Designing a minibinder against a Streptomyces TetR family regulator

Let's begin with a tyrosine, the only aromatic residue in our site on this TetR family transcriptional regulator from Streptomyces. It sits on a mostly helical surface where hydrophobic side chains mix with charged ones. Every structure and outcome here is a computed prediction, and none comes from an assay.

The target: MGATRTPRGRWIEEGLRALAAGGPEAVRVEALAQALGVSKGGFYGYFGSRGALLTEMLDTWEREVTEAVIELVESGGGDARARLDRLFTIVASYEEGPVVGVDADLAIRDWARRDESVAERLRRADSRRMEYLRSLFRAFCADEDDVEVRSLITFSLRIGSHFIAADHGGRSRAEVMELTRKWLLR

The starting binder, 66 residues long: DDDDELRADFELMFIAIRFIFKDDDDDDDEFIRRFAKRLLLRILRKNRDKNEIFSIFYEFFKDFFD

The predicted pose of the binder on its target:
Amino acid sequence: MGATRTPRGRWIEEGLRALAAGGPEAVRVEALAQALGVSKGGFYGYFGSRGALLTEMLDTWEREVTEAVIELVESGGGDARARLDRLFTIVASYEEGPVVGVDADLAIRDWARRDESVAERLRRADSRRMEYLRSLFRAFCADEDDVEVRSLITFSLRIGSHFIAADHGGRSRAEVMELTRKWLLR
Amino acid sequence: DDDDELRADFELMFIAIRFIFKDDDDDDDEFIRRFAKRLLLRILRKNRDKNEIFSIFYEFFKDFFD
């Protein structure tokens, strides 16, 4: 019982892993308990329901993709280009794993298509992410149209690159994304 | 370009470490520490075979976040 540092947090992380792999229907209390090596009763010691876990999973995702990311980007200092580069590095670091990374983000976007409360969270998170991008591009872009276009392309490309199934003519996905990052920061 | 990527990951590693070991923060900062811990492990796991400094830090921190 007291062997884990954040037992509540372990349920949330395992829930996000299940969400990333199979959507909200894959988040099942019994399956999570089995994955964690604990009883279902341990779950109900922390959460009143499966719905409560889902809510905390969404809260965690939302805070991470907005508050945590921005805080880490800003803490390194530098000019806007350096901060954009750091932002891209943080985001790229999460592309290879299912835990609160791009796979969870994509699963939440799909879930939002059929759940209005999730859609509202997604709108809120995306608005904040776009506002942050605009604030960085505004420091060196020529005008507000340039700011908006670069911000939209940057955000859209990060999401869209995971849905495009084409090969890249002998280049890796990571290599192509690096080329686009350089183009966007010109 | 590989050098640029390693340099960026190196910078990010130290930023994450700074957040993990911040002294004076209250309950609101525990959320950011957990995020920084996960980020650190991903960076170290990514680079452990590319650079000996990352390999050393990976071995040091891998059991820290079980």

That tyrosine is the target's Tyr94, and the binder's second helix lies against it. The first helix runs past the target's Ser75, Arg86 and Thr89. A script picks mutations, always in the binder, and we compare each variant with the working design, the best so far.

Variant 1. Take F31R, in helix 2, where Phe31 rests against the target's Arg63, Glu64, Glu67 and Ala68. Engagement with the target likely fades. The complex can no longer be modelled reliably, so we have no new contacts to read. Presumably the ring covers this patch in a way that flexible, charged arginine cannot, despite the nearby glutamates.

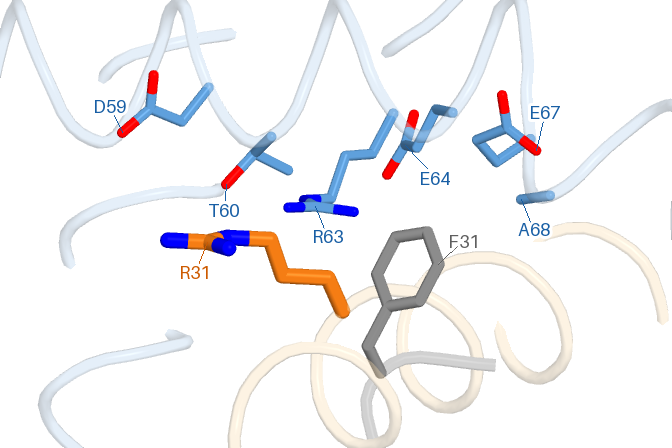
F31R beside the target's Arg63, Glu64, Glu67 and Ala68, with the old side chain gray, the new one orange and target residues blue. The close-ups each come from a single predicted structure, whose polar contacts are dashed; the discussion ignores those that don't recur across predictions.

Variant 2. Now we combine A8L, I15Q, F19Q and F35S. Ala8 grazes the target's Thr89, Ile15 meets Gly76 and Arg86, Phe19 covers Glu71, Leu72 and Ser75, and Phe35 spans Glu64, Ala68, Val69, Leu72 and Tyr94. The predicted outcome is a large loss of engagement, with no dependable placement. Turning several hydrophobic contacts polar is a plausible cause, though we cannot single one out.

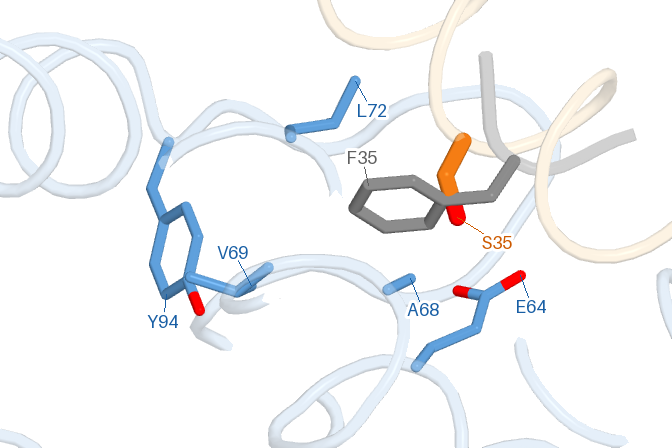
F35S with the target's Glu64, Ala68, Val69, Leu72 and Tyr94.

Variant 3. F64Y changes a helix 3 residue with no lasting hold on the target. Next to the working design, this variant is predicted to bind about equally well. The binder's Tyr64 also stays clear, which probably explains the indifference, although its Ile32 slips off the target's Glu71. We keep the starting sequence.

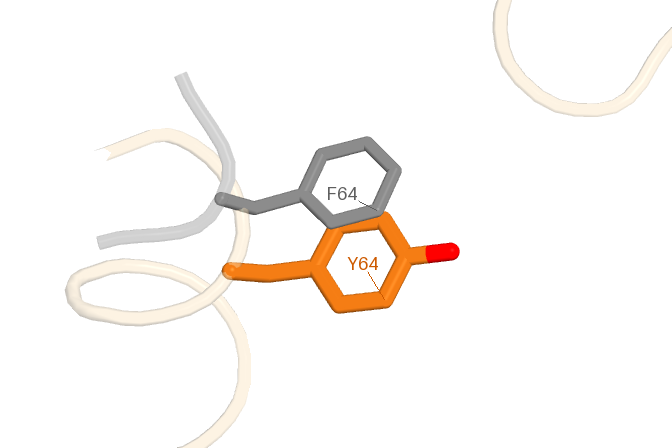
F64Y, with no target residue near enough to draw.

Variant 4. In helix 1, D9Y replaces an aspartate that just brushes the target's Thr89. We expect this binder to hold the target far more avidly. Tyr9 lies against the target's Thr89 and Ser93, and its ring probably buries surface that the short, charged aspartate leaves open. The binder's Leu39 also moves from the target's Tyr94 to Ile90. We carry D9Y forward.

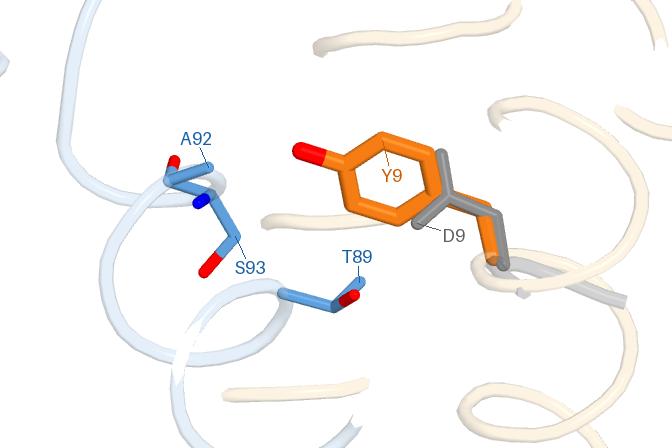
D9Y with the target's Thr89, Ala92 and Ser93.

Variant 5. Next come D4E, A8S, I15T and R34D. Asp4 has no stable partner, Ala8 skims the target's Asp85 and Thr89, Ile15 touches Leu72, and Arg34 only grazes Glu13. Think of this set as a predicted upgrade to binding. Glu4 forms a salt bridge with the target's Lys182, Ser8 hydrogen-bonds to Asp85, Thr15 contacts Leu72 and Arg86, and Asp34 sits free. The new polar pairs may help, but the credit belongs to the group. All four join the working design.

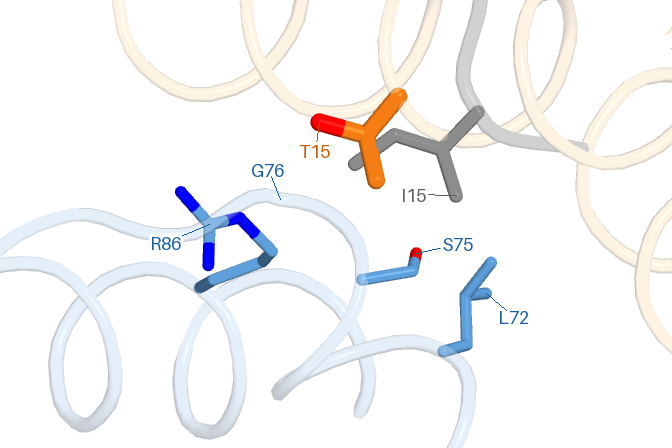
I15T with the target's Leu72, Ser75, Gly76 and Arg86.

Variant 6. I32Y alters a helix 2 residue lying along the target's Glu67, Ala68 and Glu71. It would seem to leave predicted affinity about where it was. Tyr32 keeps those neighbors and adds a hydrogen bond to Glu67, perhaps worth little if water can satisfy the same groups. Ile32 stays.

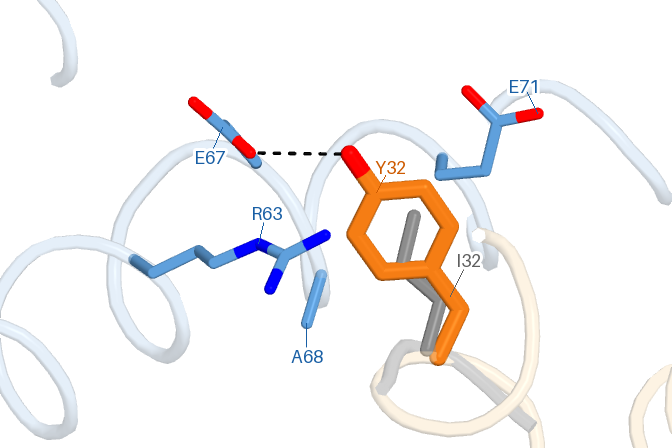
I32Y with the target's Arg63, Glu67, Ala68 and Glu71.

Variant 7. Consider L39Y, where the helix 2 leucine leans on the target's Ile90. Engagement likely fades sharply. Tyr39 reaches the target's Leu72, Ile90 and Ser93, even hydrogen-bonding to the serine, but the binder's Phe19 and Phe35 both lose Leu72. The larger ring appears to displace its neighbors, and we set it aside.

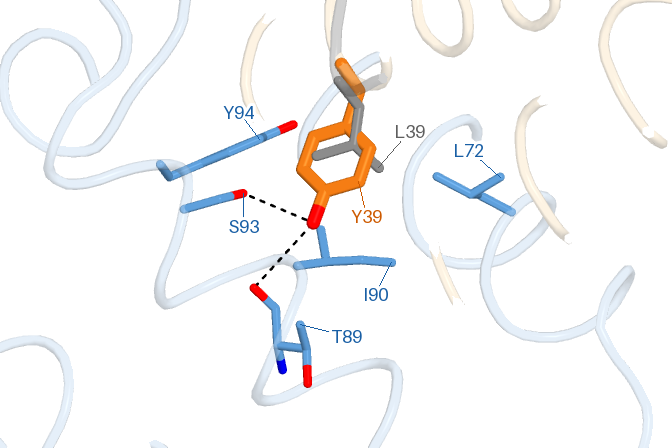
L39Y with the target's Leu72, Thr89, Ile90, Ser93 and Tyr94.

Variant 8. With F35L we change the ring that now covers the target's Glu64, Ala68, Val69 and Leu72. The computed outcome is a loss of engagement. Leu35 retains the others but falls short of Leu72. Being hydrophobic is apparently not enough here, and the side chain also needs size.

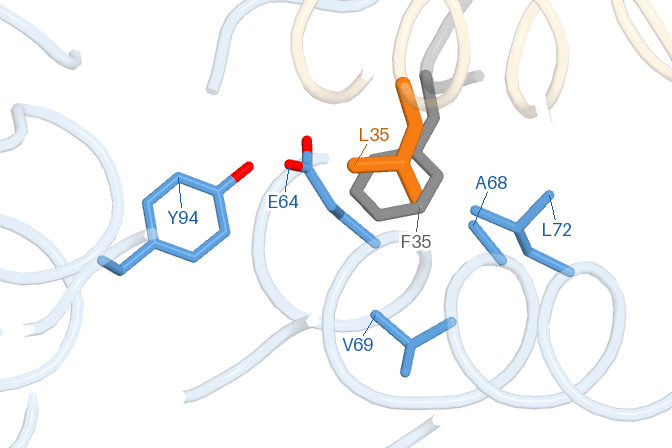
F35L with the target's Glu64, Ala68, Val69, Leu72 and Tyr94.

Variant 9. I32A returns us to the isoleucine beside the target's Glu67, Ala68 and Glu71. Next to the working design, this variant is modelled to bind about as well. Ala32 touches only Ala68, which the binder's Phe31 now reaches too. Since neither growing nor shrinking it matters much, this side chain probably contributes little. We retain Ile32.

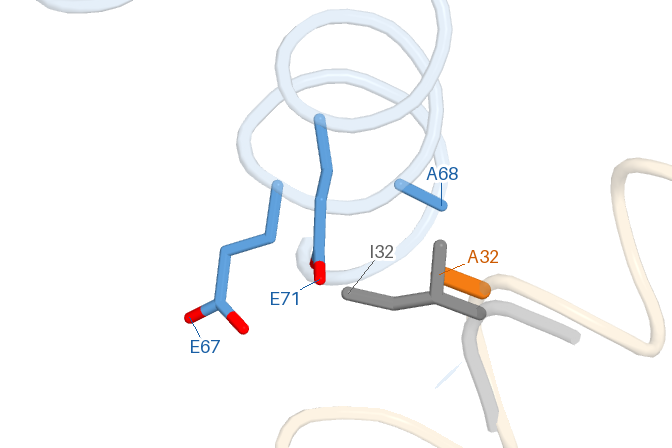
I32A with the target's Glu67, Ala68 and Glu71.

Variant 10. Here we have D1N, E4V, F19M and F31I. Asp1 brushes the target's Lys182, Glu4 pairs with it, Phe19 covers Glu71, Leu72 and Ser75, and Phe31 meets Thr60, Arg63 and Glu64. This binder is expected to hold much less avidly. Asn1 and Val4 let go of Lys182, while Met19 and Ile31 keep the rings' partners. The broken salt bridge and smaller contact surfaces could each contribute.

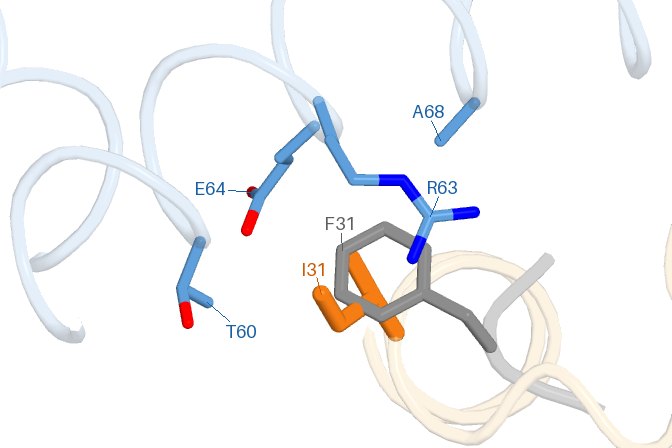
F31I with the target's Thr60, Arg63, Glu64 and Ala68.

Variant 11. R38W replaces the helix 2 arginine that forms a salt bridge with the target's Glu64. Think of it as a predicted downgrade. Trp38 turns to the target's Met1 and Tyr94, and the binder's Arg42 loses its contact with Tyr94. The added aromatic surface apparently fails to repay the missing charge pair.

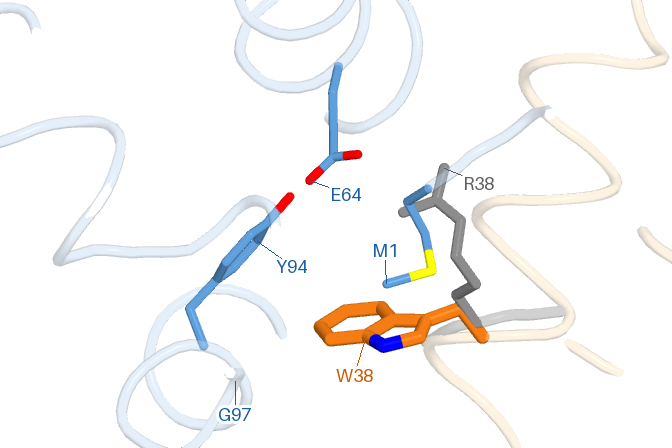
R38W with the target's Met1, Glu64, Tyr94 and Gly97.

Variant 12. Now take L12K, F19R, F35L and R38Q. Leu12 nestles among the target's Arg86, Thr89 and Ile90, Phe19 and Phe35 share Leu72, and Arg38 pairs with Glu64. These mutations would seem to leave predicted affinity far lower, and no trustworthy arrangement emerges. F35L is already unfavorable alone, and putting charges at hydrophobic contacts probably adds to the damage.

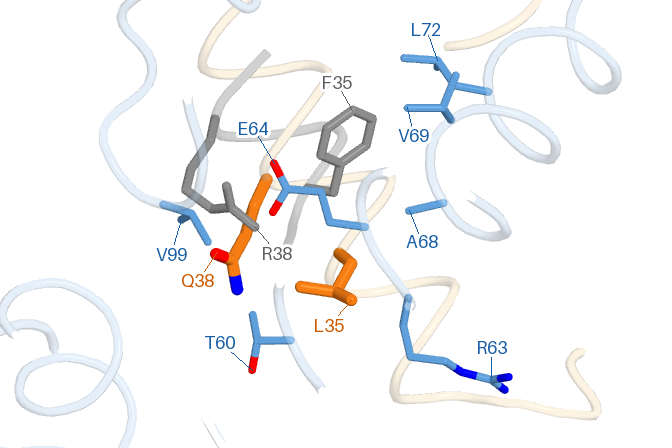
F35L and R38Q with the target's Glu64, Ala68, Val69 and Leu72 among the residues drawn.

Variant 13. We try T15V, F19L, R38K and L39T together. Thr15 touches the target's Leu72 and Arg86, Phe19 covers Glu71, Leu72 and Ser75, Arg38 pairs with Glu64, and Leu39 meets Ile90. Engagement likely remains steady. Val15 contacts the target's Gly76 and Arg86, Leu19 holds Leu72, Lys38 preserves the salt bridge, and Thr39 touches Leu72 and hydrogen-bonds to Tyr94. The essential chemistry seems to survive, though gains could mask losses. The working design stands.

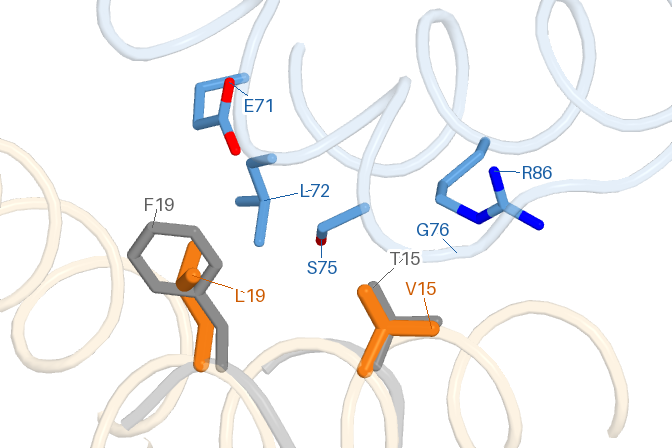
T15V and F19L with the target's Glu71, Leu72, Ser75, Gly76 and Arg86.

Variant 14. A36F enlarges a helix 2 alanine that only skims the target's Leu72. The modelled outcome is a loss. Phe36 presses against the target's Glu71 and Leu72, but the binder's Phe19 loses Leu72, and its Glu11 and Thr15 part from the target's Arg86. The ring may be nudging helix 1 out of place.

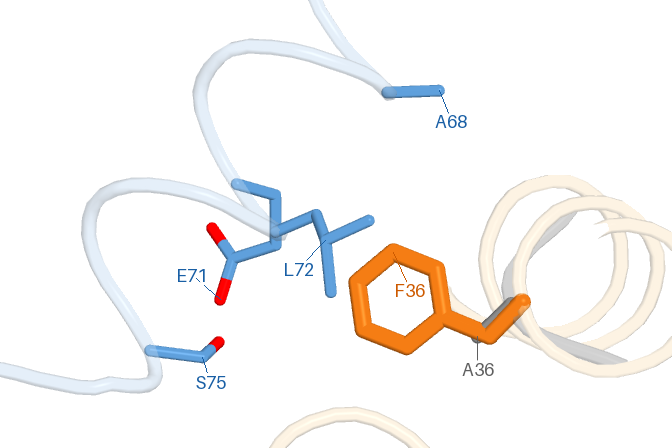
A36F with the target's Ala68, Glu71, Leu72 and Ser75.

Variant 15. F35W revisits the phenylalanine over the target's Glu64, Ala68, Val69 and Leu72. Next to the working design, it is predicted to bind about equally well. Trp35 keeps the same partners, including Leu72, suggesting that either ring has the necessary reach. Phe35 remains.

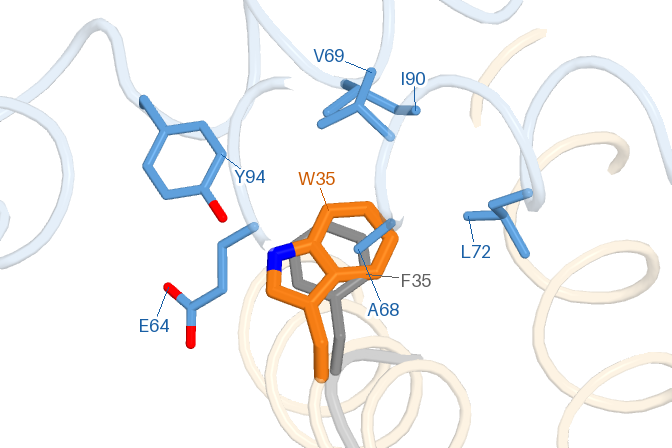
F35W with the target's Glu64, Ala68, Val69, Leu72, Ile90 and Tyr94.

Variant 16. Take F19V, F31K, I32F and R42N. Phe19 covers the target's Glu71, Leu72 and Ser75; Phe31 meets Thr60, Arg63 and Glu64; Ile32 lines Glu67, Ala68 and Glu71; and Arg42 lies across Ser93, Tyr94 and Val99. We expect less avid binding. Val19 keeps only the target's Leu72, Lys31 only Arg63, and Asn42 hardly reaches the surface. Phe32 gains Leu72, but apparently cannot offset this thinner coverage.

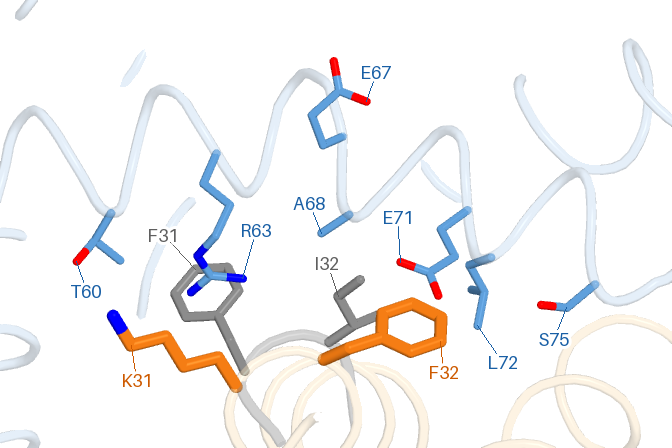
I32F and F31K with the target's Arg63, Glu67, Ala68, Glu71 and Leu72 among the residues drawn.

Our best design is therefore variant 5, carrying D4E, A8S, D9Y, I15T and R34D. It is predicted to bind far better than the start, with a confidently modelled interface.

Its sequence: DDDEELRSYFELMFTAIRFIFKDDDDDDDEFIRDFAKRLLLRILRKNRDKNEIFSIFYEFFKDFFD

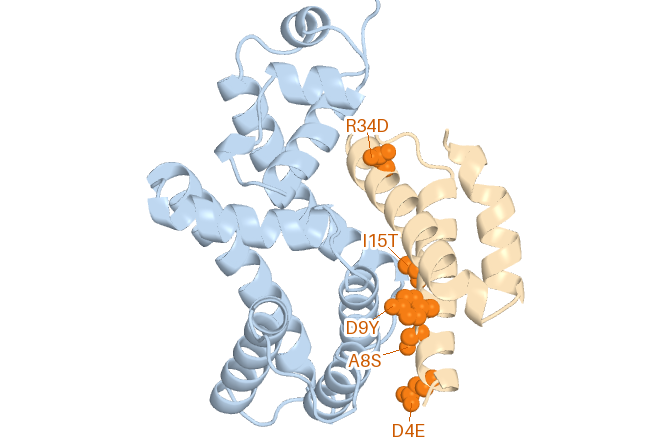
The final complex, with the target pale blue, the binder pale orange and side chains that differ from the start as orange spheres.

So what does this target want? The predictions favor aromatic side chains at binder position 9, against the target's Thr89 and Ser93; at 31, beside Arg63 and Glu64; and at 35, where phenylalanine or tryptophan reaches Leu72. They also favor hydrophobic residues at binder positions 12 and 19, although that evidence comes from combined mutations.

Around this core, the predictions favor a positive charge at binder position 38 for the target's Glu64. The best model also pairs the binder's Glu4, Ser8 and Glu11 with the target's Lys182, Asp85 and Arg86, respectively, though none is tested alone. Binder position 32 is forgiving. The things to avoid are a positive charge at 31, a smaller side chain at 35, and bulky rings at 36 or 39, which appear to crowd the contacts already made around the target's Leu72.